User: The target is the bacterial histidine biosynthesis bifunctional protein HisIE, possibly just one domain of it.

Target sequence: MTLDFDKMDGLLPVVIQDDETQKVLMVGFMNQEAYEKTMLEGIVTFYSRSKQRLWTKGETSGNQLSVVSVAPDCDADSLLVRVVASGPVCHTGSESCFDVHG

Starting minibinder, 77 residues: QNYYNYMSAPMLRRTVRRLLKLLAAEIRKKSEAVREEVEEEFRSLVAEFRNMPDDAEALNRLLQKVVALLRYVRRRQ

Predicted complex (target, then binder):
Amino acid sequence: MTLDFDKMDGLLPVVIQDDETQKVLMVGFMNQEAYEKTMLEGIVTFYSRSKQRLWTKGETSGNQLSVVSVAPDCDADSLLVRVVASGPVCHTGSESCFDVHG
Amino acid sequence: QNYYNYMSAPMLRRTVRRLLKLLAAEIRKKSEAVREEVEEEFRSLVAEFRNMPDDAEALNRLLQKVVALLRYVRRRQ
Repeated sequence: MTLDFDKMDGLLPVVIQDDETQKVLMVGFMNQEAYEKTMLEGIVTFYSRSKQRLWTKGETSGNQLSVVSVAPDCDADSLLVRVVASGPVCHTGSESCFDVHG
Repeated sequence: QNYYNYMSAPMLRRTVRRLLKLLAAEIRKKSEAVREEVEEEFRSLVAEFRNMPDDAEALNRLLQKVVALLRYVRRRQ
């Protein structure tokens, strides 16, 4: 299966979902290099649009996202990645970047 | 089903190894009672991993067992 990076100018939108709770933890982007690094290492690496470089989630904090499943959508232009998180995901300290209680 | 999981056997093996290390660290943080409760199952998972061939289906089944125990341990005091 070939992922469609061309639709978004070299970027693939990626939804990160907690494997246990099924909560969406965050949404980000991968370019080809970020995707390949993620698939090689089993830890989520994003492409930072603002910094224009790869960003491995949790590299500094130690709160890495270990990939447990990977599934493209039907058009192969987005990616659902289920993970086990080592700790809090959001920079605010909450479990999810969409956690309104946290 | 495994049909929809795009993880290769090498990627699965790397993930299981990583999660076993995380699981060990989580167990060490728990009370002695919890550590004793899960010790046999944890050792069994490690032994299964050490003997695991490069078989994506088998590795995925092991991954699910490791994740399940990790979930259990995280909920305990």

Where does the binder sit?

Advisor: It lies across the target's strand from S66 to P72, flanked by M39 to I43 on one side and V84, A85 and the acidic D19–E20 loop on the other. The binder meets this surface with its N-terminal loop and helices 1 and 3. All structures and binding changes here are computed predictions, not laboratory measurements.

User: What does M11E do in binder helix 1?

Advisor: It comes out ahead in the prediction and becomes the parent sequence. Methionine rests against target M39, G42 and V67, while glutamate keeps only M39. Other contacts shift: binder N5 gains a hydrogen bond to target V68's backbone, and binder R18 trades its bond to target E41 for one to Q64. The benefit may lie in that rearrangement.

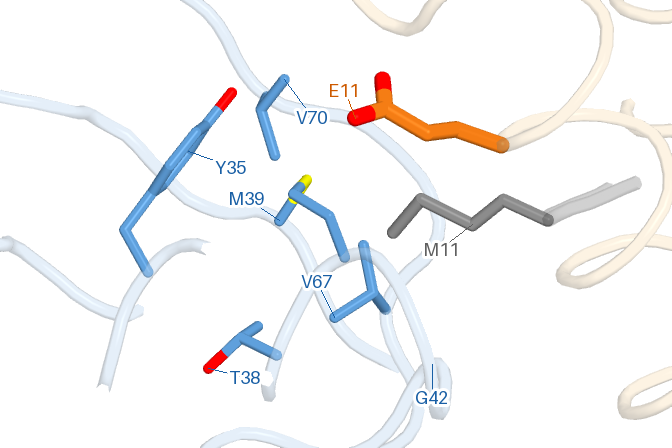
M11E beside target M39, G42 and V67, with the old side chain gray, the new one orange and target residues blue. The close-ups each come from a single predicted structure, whose polar contacts are dashed; the text follows the consensus of the predictions, so the two can differ.

User: And L70G with R71V, in helix 3?

Advisor: This design falls far behind in the prediction, with no reliable placement on the target. In the parent sequence, L70 touches target V84 and R71 forms a salt bridge with target D19. The pair removes hydrophobic bulk and a positive charge, and glycine can loosen a helix, so either substitution could be responsible.

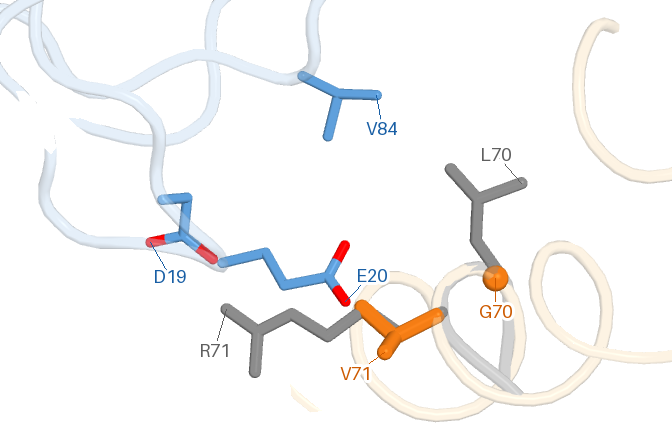
L70G and R71V overlaid on the earlier pose, with target D19, E20 and V84.

User: How does T15R fare in helix 1?

Advisor: It comes out far behind. Threonine only grazes target V67 and V68, and with arginine the binder's position becomes uncertain. A long, charged side chain probably fits poorly so close to these valines.

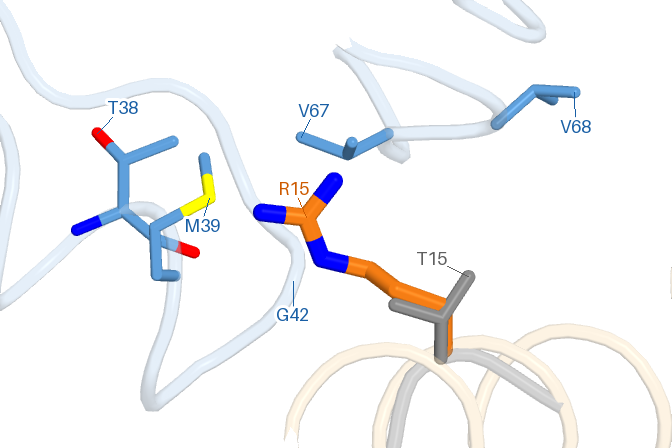
T15R overlaid on the earlier pose, near target M39, V67 and V68.

User: What about L19F, a turn further along?

Advisor: The prediction puts it far behind. Leucine brushes target S66, V67 and V68, whereas phenylalanine yields no trustworthy complex. Light contact need not mean spare room, and a rigid ring may be too bulky here.

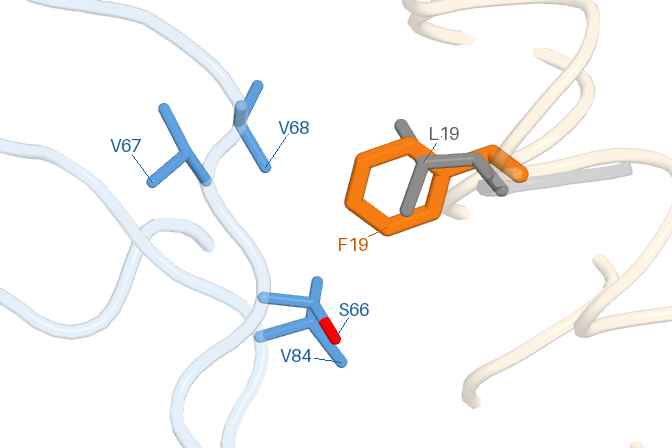
L19F with target S66, V67, V68 and V84.

User: What happens with P10R in helix 1 and Q64Y in helix 3?

Advisor: Together they come out behind. Neither proline nor arginine at binder position 10 touches the target consistently. Tyrosine at 64 reaches target V68, where glutamine has no lasting contact, so the contacts do not explain the setback.

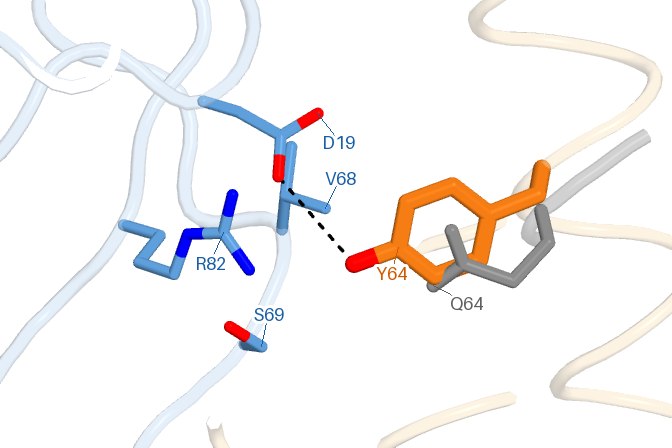
Binder Q64Y near target D19, V68, S69 and R82.

User: And R14A with R18N, both in helix 1?

Advisor: This design comes out far ahead in the prediction, and both substitutions join M11E in the parent sequence. R14 leans on target L40, while alanine just skims M39 and L40. N18 keeps arginine's contacts with target G42 and I43 and its hydrogen bond to S66, but exchanges the bond to target Q64 for one to G42's backbone. Binder T15 also settles against target V67. Shorter side chains may let the helix sit more snugly, though neither substitution can be credited alone.

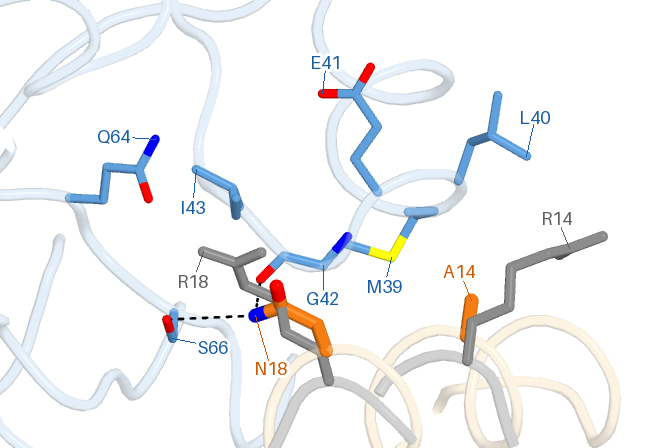
R14A and R18N beside target M39 through I43, Q64 and S66.

User: What do E11Q in helix 1 and L63K in helix 3 do?

Advisor: They finish about level with the parent sequence and are not kept. Glutamine touches target M39 as glutamate does. Lysine retains leucine's contact with target V68 and adds a hydrogen bond to its backbone, but binder Y6 loses its backbone bond to target V70. Gains and losses may cancel.

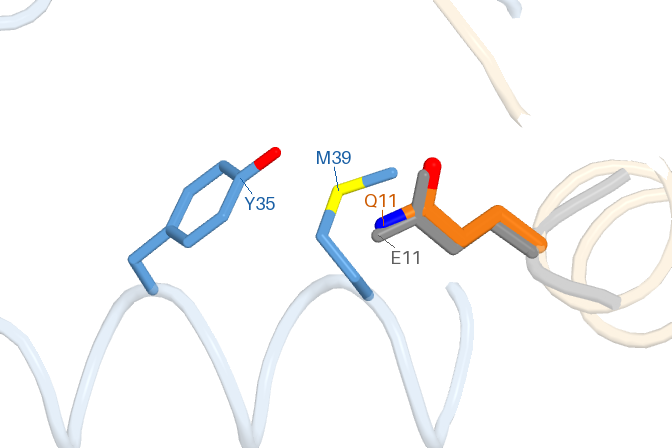
E11Q next to target Y35 and M39.

User: How does T15R behave in the current parent sequence?

Advisor: It lands far behind here too. Arginine keeps threonine's contact with target V67 and hydrogen-bonds to V68's backbone. However, binder N5 loses contact with target S69, and Y6 loses target A71 and its backbone bond to V70. Accommodating arginine seems to disturb the binder's N-terminal loop.

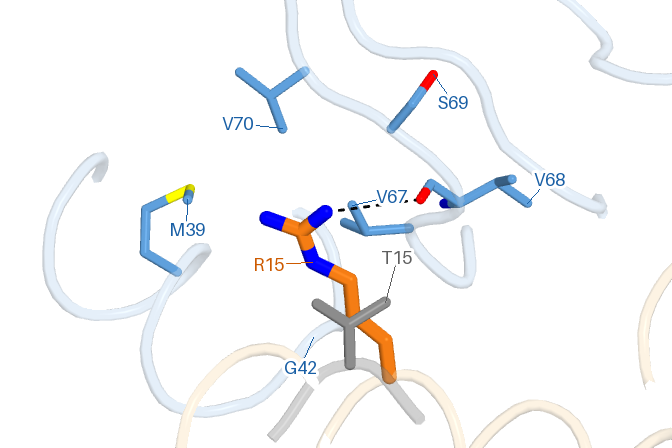
T15R along target V67, V68, S69 and V70.

User: What of N18H in helix 1 with V67N in binder helix 3?

Advisor: The pair ends up far behind in the prediction. Histidine still touches target G42 and I43 and bonds to S66, but lacks asparagine's bond to G42's backbone. Binder N67 stays against target V68 and adds a hydrogen bond to D19, while binder L22 loses target V84. Either the missing backbone bond or a polar group beside a valine could be costly.

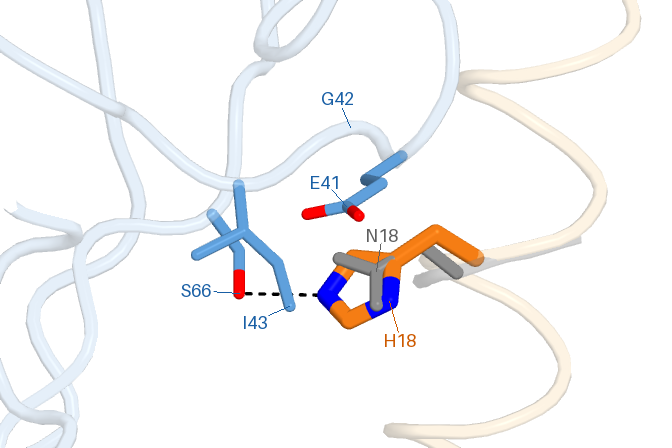
N18H with target E41, G42, I43 and S66.

User: And L19M in helix 1 with L63Y in helix 3?

Advisor: That design comes out far behind, without a dependable binding arrangement. In the parent sequence, L19 lightly meets target S66 and V67, and L63 sits against V68. Longer or bulkier replacements may crowd the strand, but their effects cannot be separated.

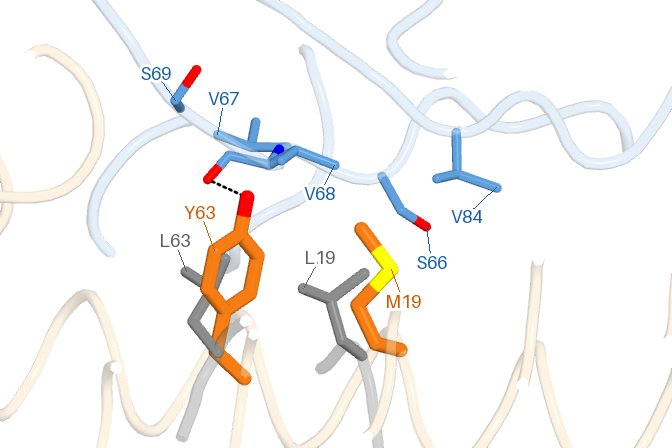
L19M and L63Y near target S66 through S69 and V84.

User: What does R71K do in helix 3?

Advisor: It drops far behind in the prediction. Lysine preserves the salt bridge to target D19 and the contact with E20, yet binder T15 and L63 lose target V67 and V68, respectively. Charge alone appears insufficient: arginine's reach and flat guanidinium group may help position the whole binder.

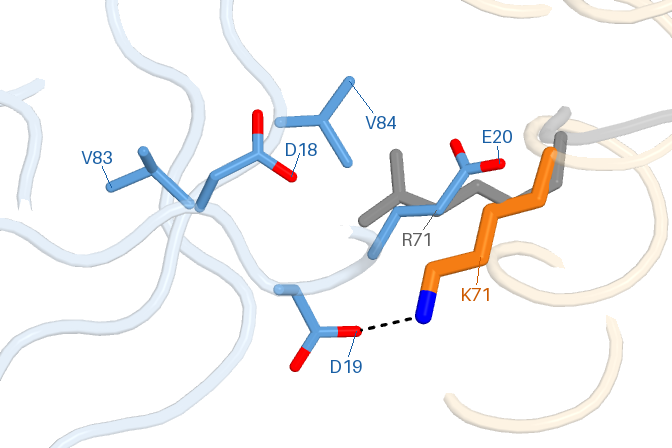
R71K beside target D19, E20 and V84.

User: How about L63I in the same helix?

Advisor: The prediction is essentially unchanged, and the parent sequence keeps leucine. Isoleucine makes only glancing contact with target V68, where leucine sits firmly, and binder T15 shifts from target V67 to V68. This position seems to tolerate some change in shape.

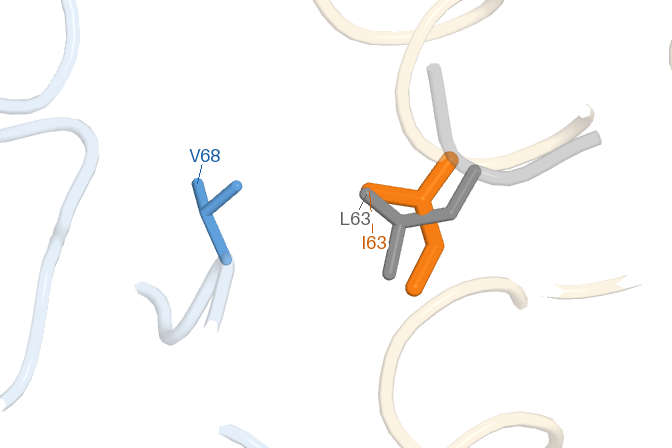
L63I next to target V68.

User: What follows from Y3A in the N-terminal loop and R71P in helix 3?

Advisor: They come out far behind, leaving the binder's placement unresolved. Y3 has no persistent target contact to lose, whereas R71 pairs with target D19 and touches E20. Proline removes that charge and tends to break helices, making it the likelier cause, though it is not isolated here.

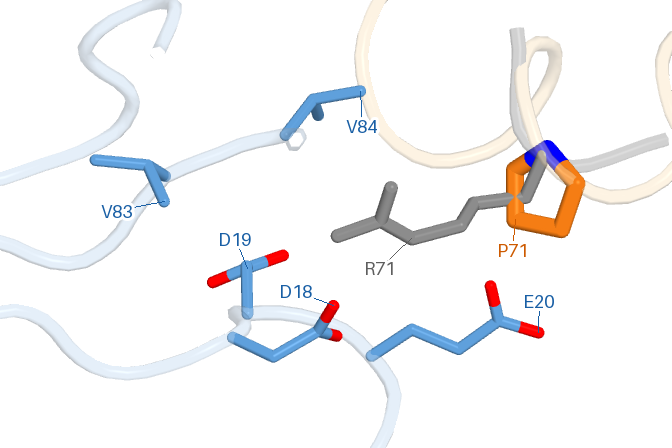
R71P overlaid on the earlier pose, with target D19, E20 and V84.

User: And R71N alone?

Advisor: The prediction places it far behind, with no convincing complex. Asparagine is short and neutral, so it cannot replace arginine's salt bridge to target D19 and probably reaches the acidic loop poorly.

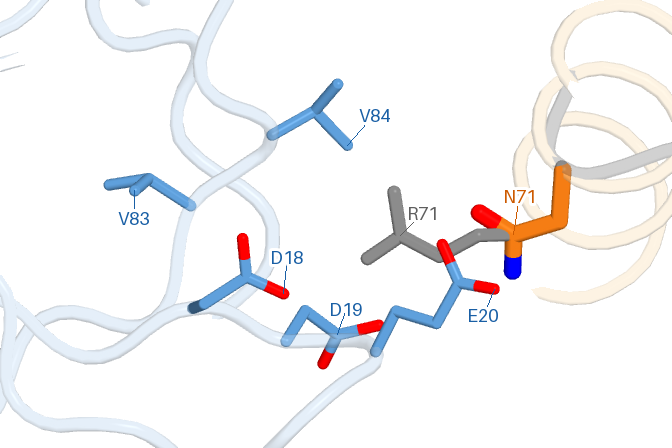
R71N overlaid on the earlier pose, near target D18, D19 and E20.

User: What about Y6M in the N-terminal loop together with R71K?

Advisor: This combination finishes far behind, and its position on the target is uncertain. In the parent sequence, Y6 lies against target M1, A71 and P72 and pairs its backbone with V70, while R71 engages D19 and E20. R71K is already costly alone, so methionine's share is unknown.

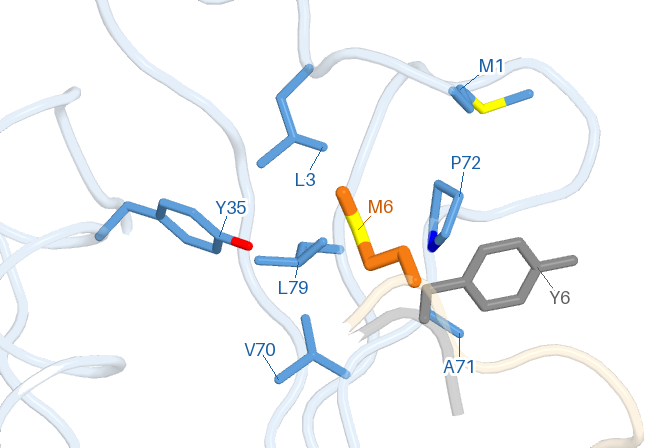
Y6M among target M1, V70, A71 and P72.

User: How does Y6Q fare?

Advisor: It comes out far behind in the prediction. Glutamine retains the backbone bond to target V70 and contact with M1 and P72, but loses A71. Tyrosine's broad ring probably covers this nonpolar patch better than a flexible amide can.

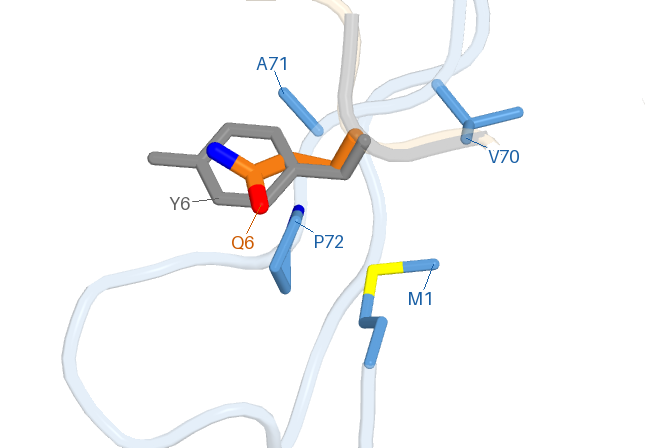
Y6Q with target M1, V70, A71 and P72.

User: And N18S in helix 1 with R71L in helix 3?

Advisor: The design falls far behind and has no reliable docking position. Serine may be too short to bridge target G42 and S66 as asparagine does, and leucine cannot form arginine's salt bridge with target D19. Either loss could matter.

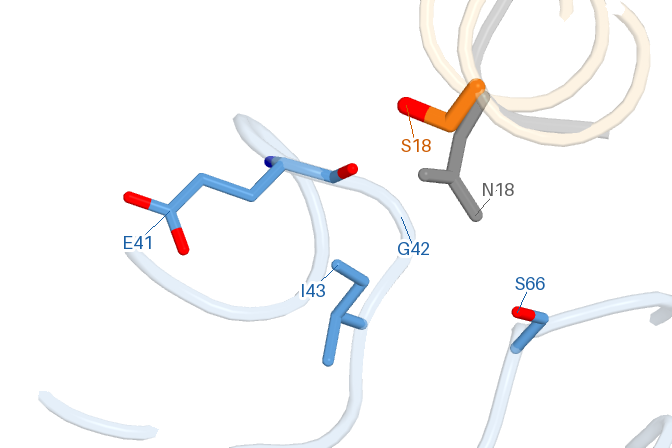
N18S overlaid on the earlier pose, beside target G42, I43 and S66.

User: Which design is best overall?

Advisor: The one carrying M11E, R14A and R18N, which comes out far ahead of the start and has a confidently predicted interface.

Its sequence: QNYYNYMSAPELRATVRNLLKLLAAEIRKKSEAVREEVEEEFRSLVAEFRNMPDDAEALNRLLQKVVALLRYVRRRQ

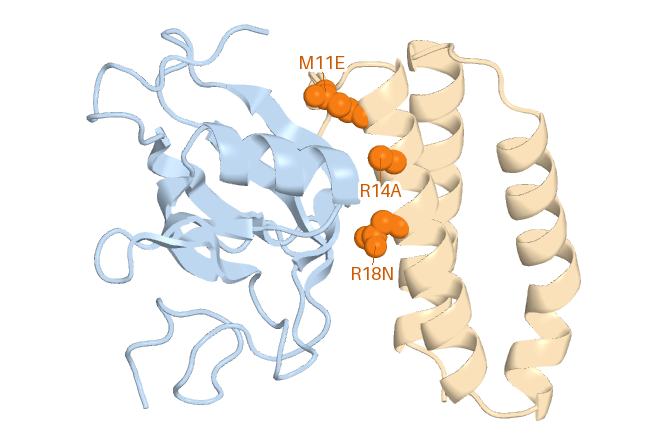
The whole final complex, with the target pale blue, the binder pale orange and the side chains from M11E, R14A and R18N as orange spheres.

User: What does this target want from a binder?

Advisor: The predictions favor a loop running along the target's strand, with binder N5 hydrogen-bonding to its backbone, an aromatic Y6 covering target M1, A71 and P72, and a nonpolar M7 against target M39 and V67.

In helix 1, they favor glutamate over methionine at 11, and a small A14 combined with N18, whose short amide bridges target G42 and S66. Threonine at 15 and leucine at 19 suit the approach to the strand, while L22 meets target V84.

In helix 3, the favored design sets binder L63 and V67 against target V68, and L70 against target V84, with some latitude at 63. Position 71 calls for arginine facing target D19 and E20, since even lysine falls far behind. Binder R74 bonds to target A85's backbone and R75 pairs with E20, though no substitution tests them.

The predictions argue against arginine at 15, phenylalanine at 19, glutamine at 6 and replacing R71. They also caution against judging a substitution by an added contact, which can come with losses elsewhere in the interface.